Editing an antibody Fv against a bacterial putative gamma-glutamylcyclotransferase

The target, a bacterial putative gamma-glutamylcyclotransferase: MELLFVYGTLREPAIQKKIFGRIIPGSPGVLHGYKISSKEFTDGIYPVIFPQEMDIVKGMVLEVTSSELSNCDEYEGDGYTRFKVTLESGKTAWVYTDVAFG

The starting Fv: VH: QVQLVQSGAELKKPGASVKLSCKASGYTIRRHFISWVKQATGQGLEWIGEIIPFADRIYYNEKFKGRATLTADKSTSTAYMELRSLRSEDSAVYFCARNGYYLGLGIWGTGTTVTVSS VL: DIQMTQSPSSLSASVGDRVTITCKASDHIDKFLAWYQQKPGQAPRLLISGASILFTGVPSRFSGSGTGKDYTLTISSLQPEDFATYYCQQGYSDTSTFGGGTKVEIK

Structure prediction before any mutation:
Amino acid sequence: MELLFVYGTLREPAIQKKIFGRIIPGSPGVLHGYKISSKEFTDGIYPVIFPQEMDIVKGMVLEVTSSELSNCDEYEGDGYTRFKVTLESGKTAWVYTDVAFG
Amino acid sequence: QVQLVQSGAELKKPGASVKLSCKASGYTIRRHFISWVKQATGQGLEWIGEIIPFADRIYYNEKFKGRATLTADKSTSTAYMELRSLRSEDSAVYFCARNGYYLGLGIWGTGTTVTVSS
Amino acid sequence: DIQMTQSPSSLSASVGDRVTITCKASDHIDKFLAWYQQKPGQAPRLLISGASILFTGVPSRFSGSGTGKDYTLTISSLQPEDFATYYCQQGYSDTSTFGGGTKVEIK
């Protein structure tokens, strides 16, 4: 099982059902040192995070299988990449951001 | 430029089947929800279903379940819709479209006209 | 299935008018609502997704709002090129549904 910190549409039950085939009850999470913003991609405007001292991102922590994480990679597409972070709780989790910052 | 290129017009008799294709062209984004939408002449839009190839999931409008089959070939970036047991009321333009943010259909094919006549 | 009731079915307006089109869902759709414009002989064009998020290249005179079951598309100052039919769509449930459409005619 992997931990995934989500701050965009992967929090939505409707999206989770399509991507995972189940609704994942998550827990609240906080990521320090990052700021949430928006970026225009070829097919829409999507949330991204970028490093910003003194800011936080509030989100949701999902426990996902490796297969489910692979589906998330496909869903986020070429414009996003993932990396490991340490949340306020002390837990290590994956998070997606703009490929330009990863 | 990302495009969805759809197969050409089809003329069919009642009871026949048709298989329509929808090929992604220009650039591939791995987020491939492909939806299919029917529009009969002078009518509104009717959602047929969607396929999510990377998650192996397909959803159908109940009206089309049992007659429509959605498939996809990830290696050729092509989605397909087969509609069986055609009736005159199946005469319509059939669009494919790609879902984006909040599942809005951001990229549309140009449509394939299917005419069913005896 | 979640039914989408779109109103009005048609309207006539002058260039420069503020135009409002509404969609009411039969159940909560949590902002999974999109608006489309369609001109004769063309595929639909996405205007707004997520109830209020403007799609790339759409003029800022288009805006969307709403929560729960009630959603609105507004054109702040109607232009001649805005003559078209407009559709809403919910994407919340497993089976998506469109509204019946609104034909906007320029006086």

Numbering runs sequentially along each chain. Antibody residues carry VH or VL, and unlabelled residues are the target's. The site joins a helical face (A14, I15, K17, K18, I19, Y75) to a strand and loop region (E40 to P47). Every structure, and every gain, loss or tie, is a computational estimate, with nothing measured. Each variant is compared with the template, the best design so far.

The first variant combines VH R31K, VH Y59H, VL L54K and VL T56S, and predicted binding is about unchanged. In CDR-H1, the lysine still lies against Y75 but lacks the arginine's hydrogen bond to Y46. The serine keeps the hydrogen bond to E40, and the other positions only graze the target. The template stays.

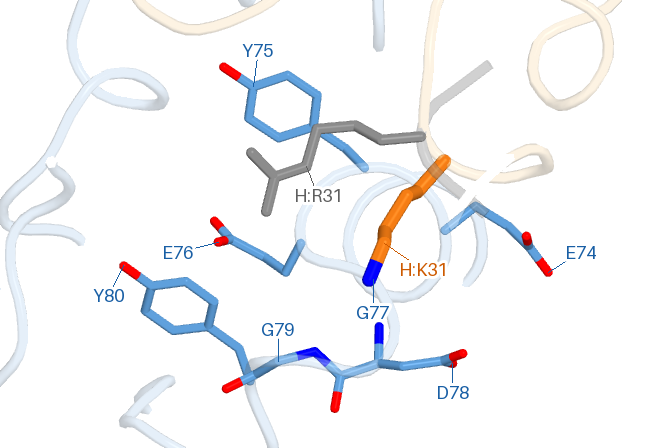
VH R31K near E74 to Y80, with the old side chain gray, the new one orange and target residues blue. Only one of the repeated predictions is pictured each time, with dashes for its possible hydrogen bonds; the discussion ignores those that don't recur across predictions.

With VH F33L, VH N99L and VH G106A, the modelled interface improves, and this becomes the template. The CDR-H3 alanine now rests against D43, which the new VH L99 also brushes. However, VH L33 gives up the phenylalanine's packing on K18, I19 and Y75, and VH Y27 loses its hydrogen bond to D78. A better seat for CDR-H3 may outweigh those losses, but no single edit can be credited.

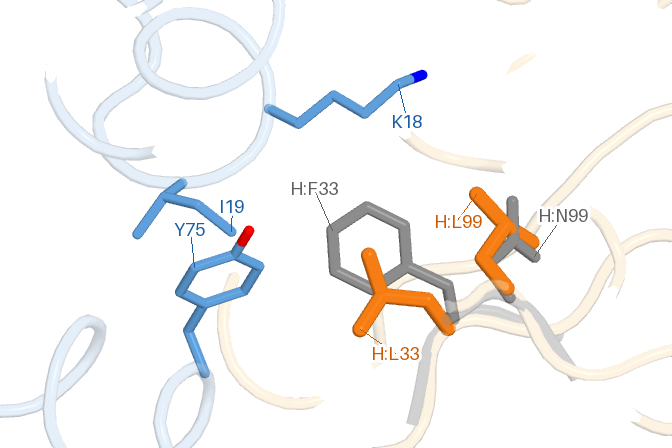
VH F33L and VH N99L with K18, I19 and Y75.

VH Y101R leaves predicted binding essentially level. The tyrosine in CDR-H3 packs against T9, Y46 and P47 and hydrogen bonds to Y46 through its backbone. Arginine keeps that bond, trades P47 for Y75 and Y80, and forms a salt bridge with E76, while neighbouring VH Y102 loses E12. The new contacts bring no net benefit, so the tyrosine stays.

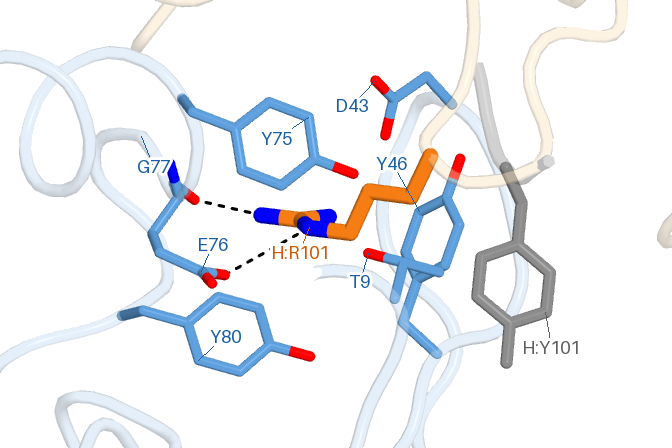
VH Y101R among T9, D43, Y46, Y75, E76 and Y80.

After VH G100Y, predicted binding is much weaker. The added ring lies against D43, but the VH R98 salt bridge to D43, the VH Y101 backbone bond to Y46 and the VH R31 packing on Y75 all disappear. Glycine's small size or backbone freedom probably lets the loop sit close here.

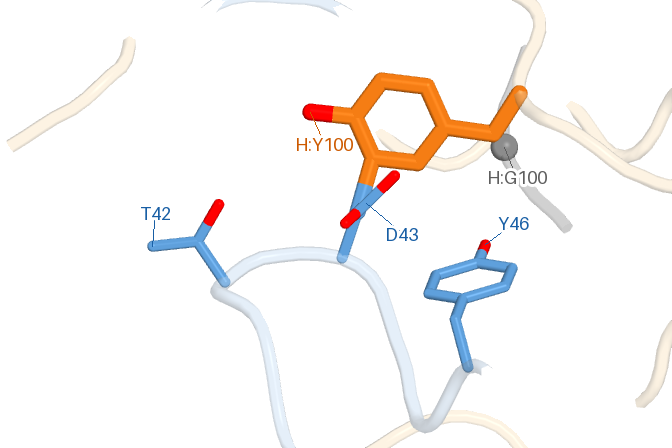
VH G100Y beside T42, D43 and Y46.

Combining VH Y27W, VH R31F, VH R57H and VH Y101F makes the modelled interface deteriorate. In this template, VH R31 pairs with D43 and hydrogen bonds to Y46 and the backbone of Y75 and E76, whereas phenylalanine makes no lasting contact. Histidine fails to reproduce the bonds from VH R57 to the backbone of K18, I19 and F20. VH F101 still covers T9 and Y46, and VH W27 is out of contact. The lost arginine networks are plausible causes.

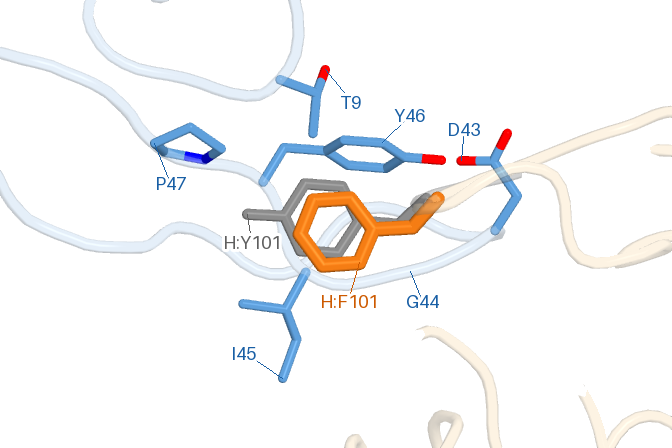
VH Y101F against T9 and D43 to P47.

For VH R31Y, VH Y59V, VL L54K and VL F55Y, predicted binding is far weaker. The complex cannot be modelled reliably, so the new contacts are unknown. Removing VH R31 from its acidic surroundings is one suspect, though VL F55, against D43 and G44, changes too.

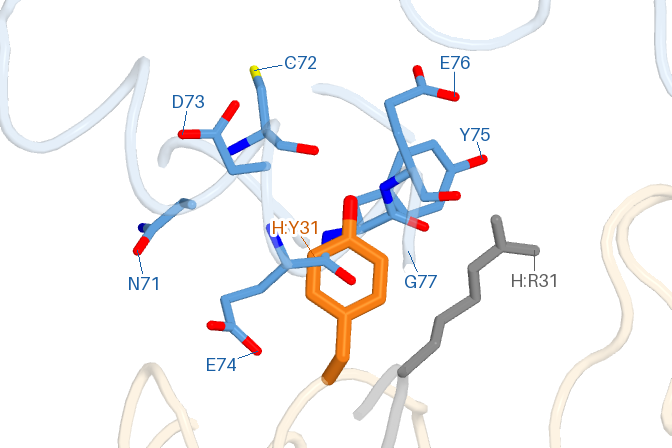
VH R31Y near N71 to G77, with the variant superposed on the template's pose.

VH Y102L makes predicted binding stronger and is carried forward. The CDR-H3 tyrosine packs against T9 and E12 and hydrogen bonds to E12, while leucine only skims them. VH Y101 also loses P47, and VL Y92 loses A14. These contacts do not explain the gain, although the smaller side chain may let the loop settle more comfortably.

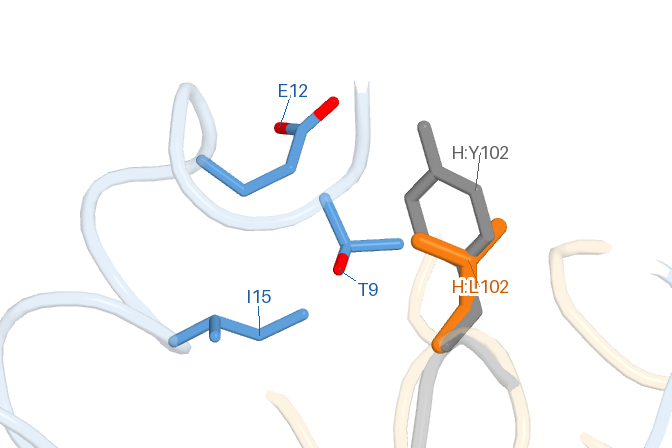
VH Y102L beside T9, E12 and I15.

With VH E50D, VH R98F, VH L99P and VH G100P, the modelled interface deteriorates sharply, leaving no dependable placement. Phenylalanine cannot replace the VH R98 salt bridge to D43, and consecutive prolines probably distort CDR-H3. The effect of shortening VH E50, the partner of K18, cannot be separated from these.

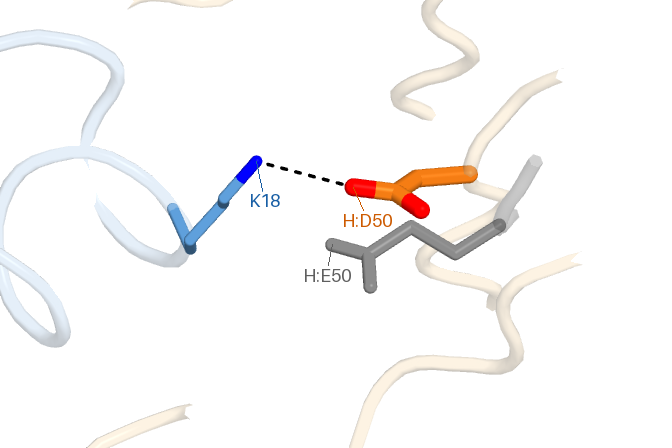
VH E50D and K18.

VL F55H has little effect on predicted binding, and the template stands. Phenylalanine in CDR-L2 lies against D43 and G44, which histidine contacts only lightly. That packing appears to contribute little.

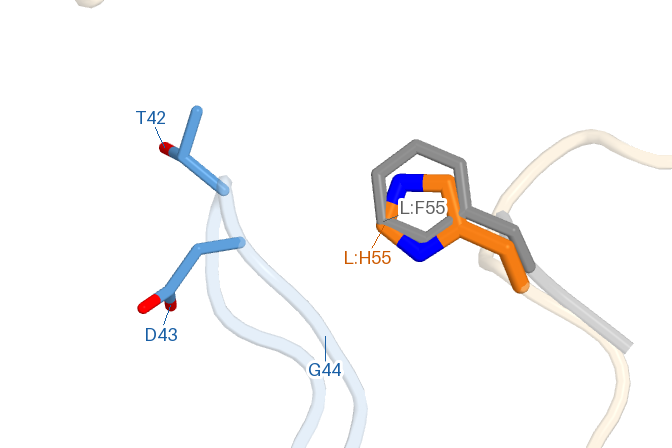
VL F55H beside T42, D43 and G44.

The set VH R31M, VH Y101W, VL F32L and VL T56I gives much weaker predicted binding. Methionine loses the arginine's contacts with D43, Y46, Y75 and E76. Tryptophan keeps T9 and Y46 but drops the backbone bond to D43 that VH Y101 makes in this template. In CDR-L1, leucine only grazes A14 where phenylalanine covers E12, A14 and I15, and VL I56 has no hydroxyl to offer E40. The damage may be spread across both chains.

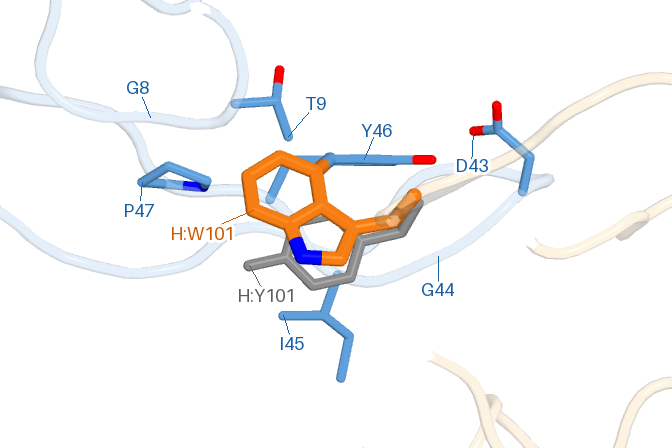
VH Y101W against G8, T9 and D43 to P47.

When VH F54H, VH G100W, VH Y101H and VH A106H come together, the modelled interface deteriorates severely, with no trustworthy arrangement to inspect. Bulk at VH 100 recalls the earlier tyrosine there, and VH H106 may further crowd D43. Histidine is also a smaller, more polar substitute for VH F54, which packs among I19, N71, E74 and Y75.

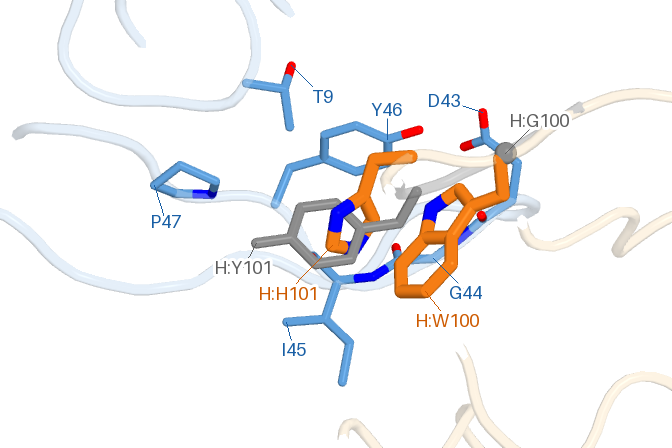
VH Y101H and VH G100W near T9 and D43 to P47, with the variant superposed on the template's pose.

Predicted binding is far weaker with VH I52K, VH F54L, VH I107S and VL T56N, and the binding position is uncertain. The old contacts suggest reasons: lysine puts a positive charge where isoleucine packs against K18, leucine removes the ring beside Y75, and serine offers T42 less surface. The VL T56 bond to E40 may suffer as well.

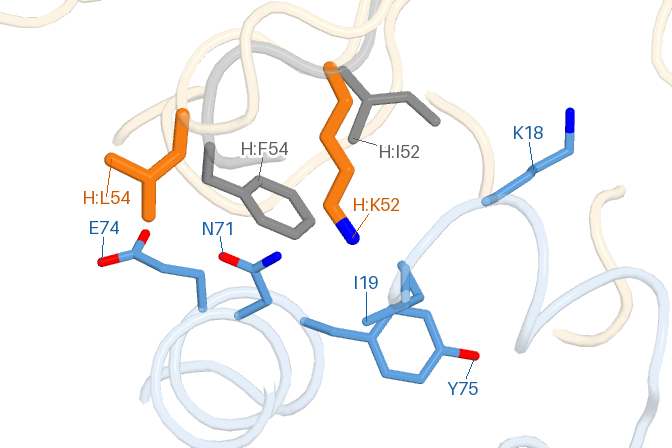
VH F54L and VH I52K near K18, I19, N71, E74 and Y75, with the variant superposed on the template's pose.

With VH H32N, VH I34L, VH E50D and VH G104A, predicted binding is stronger, and all four enter the template. Only VH 50 has steady target contact, and aspartate preserves its salt bridge to K18. Nearby in CDR-H2, VH Y59 now packs against K18 and hydrogen bonds to the backbone of K17 and K18, while VH R57 lets go of K18. The shorter acid may encourage this rearrangement, but the other edits could act by reshaping the loops.

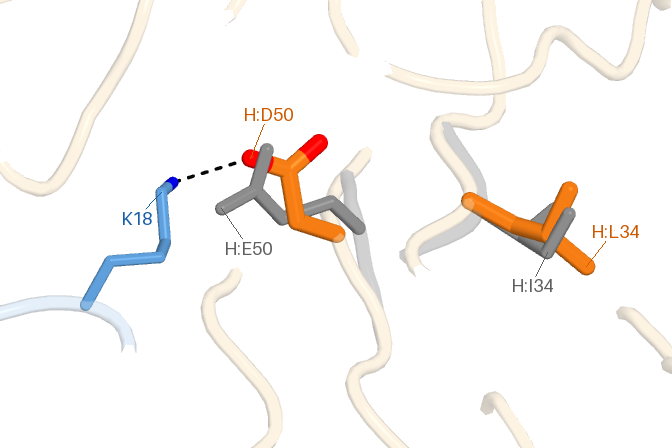
VH E50D and VH I34L, shown with K18.

VH R30L, VH I52D and VL F32W together make the modelled interface much worse, and no credible complex emerges. Leucine cannot form the salt bridge to E76 made by VH R30, which also lies against F41 and Y80. Aspartate might seem to suit K18, but it replaces nonpolar packing and adds another acid near VH D50. Tryptophan may be too large for the surface around A14.

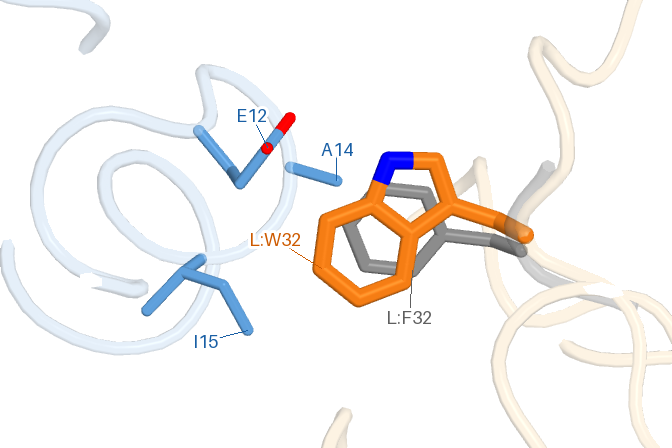
VL F32W near E12, A14 and I15, with the variant superposed on the template's pose.

For VH R30G, VH R31Y, VH F54L and VH Y101P, predicted binding is much weaker, with the placement unresolved. Both CDR-H1 arginines and the VH F54 ring are gone. Proline also lacks a backbone NH, so it probably disrupts the backbone bonding of VH 101 to D43 and Y46.

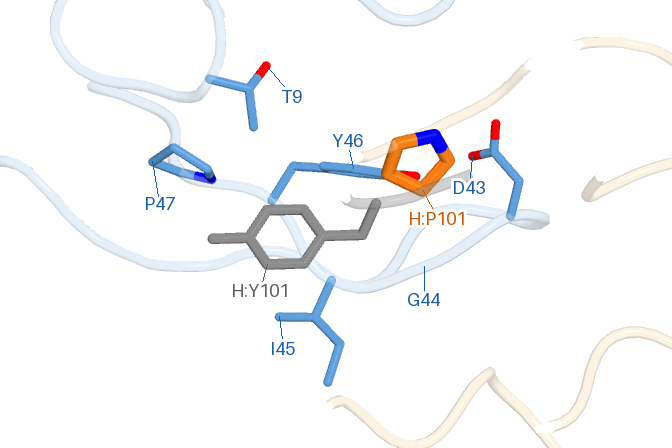
VH Y101P with T9 and D43 to P47.

With VH D50E, VH Y101I and VL D94E, the modelled interface deteriorates. Isoleucine keeps the backbone bonds but no longer reaches T9, and the CDR-L3 glutamate loses the aspartate's salt bridge to K17. VH E50 still pairs with K18, yet VH Y59 loses its hold on K17 and K18. This supports a link between VH D50 and the VH Y59 contacts without isolating it.

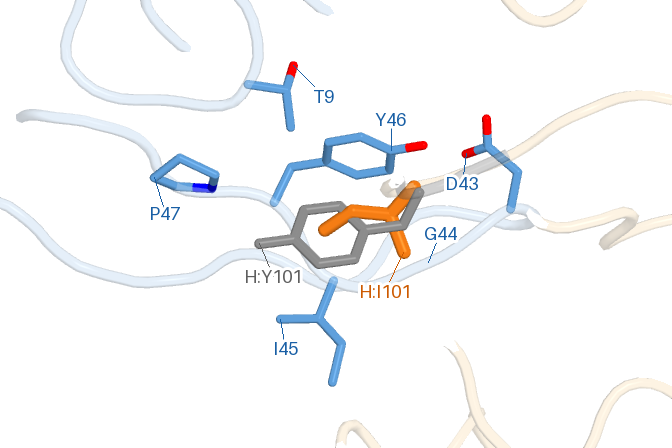
VH Y101I with T9 and D43 to P47.

The best design carries VH H32N, F33L, I34L, E50D, N99L, Y102L, G104A and G106A, with VL unchanged. Its interface is confidently modelled, and predicted binding is far stronger than at the start.

Its sequence: VH: QVQLVQSGAELKKPGASVKLSCKASGYTIRRNLLSWVKQATGQGLEWIGDIIPFADRIYYNEKFKGRATLTADKSTSTAYMELRSLRSEDSAVYFCARLGYLLALAIWGTGTTVTVSS VL: DIQMTQSPSSLSASVGDRVTITCKASDHIDKFLAWYQQKPGQAPRLLISGASILFTGVPSRFSGSGTGKDYTLTISSLQPEDFATYYCQQGYSDTSTFGGGTKVEIK

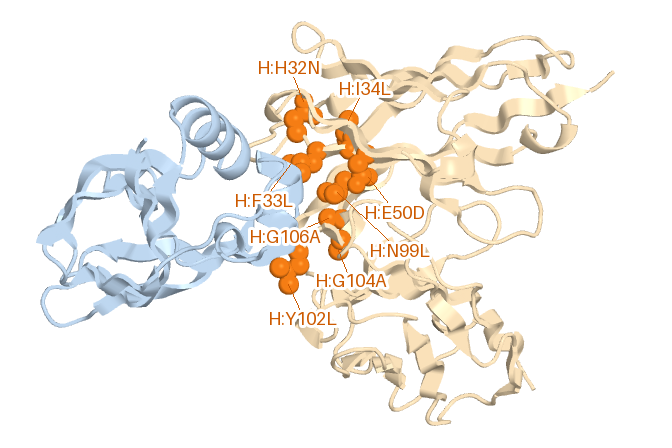
The whole final complex, with the target pale blue, the Fv pale orange and changed side chains as orange spheres.

On the helical face, the predictions favor short acids facing the lysines, VH D50 for K18 and VL D94 for K17, with VH I52 packing on K18 and VH R57 and VH Y59 bonding to the target backbone. They also favor keeping phenylalanine at VH 54 against I19 and Y75, and at VL 32 over A14 and I15. Around E76 and Y46, they favor positive side chains at VH 30 and VH 31. Most of these preferences come from combined edits, so individual contributions remain uncertain.

In CDR-H3, single edits give firmer evidence: the predictions favor glycine over tyrosine at VH 100 and leucine over tyrosine at VH 102. VH 101 suits a side chain that reaches T9 and Y46 while its backbone bonds to Y46, with tyrosine and arginine comparable. The changes to avoid, by these predictions, are bulk at VH 100, prolines in this loop, charge at VH 52 and uncharged replacements for the CDR-H1 arginines.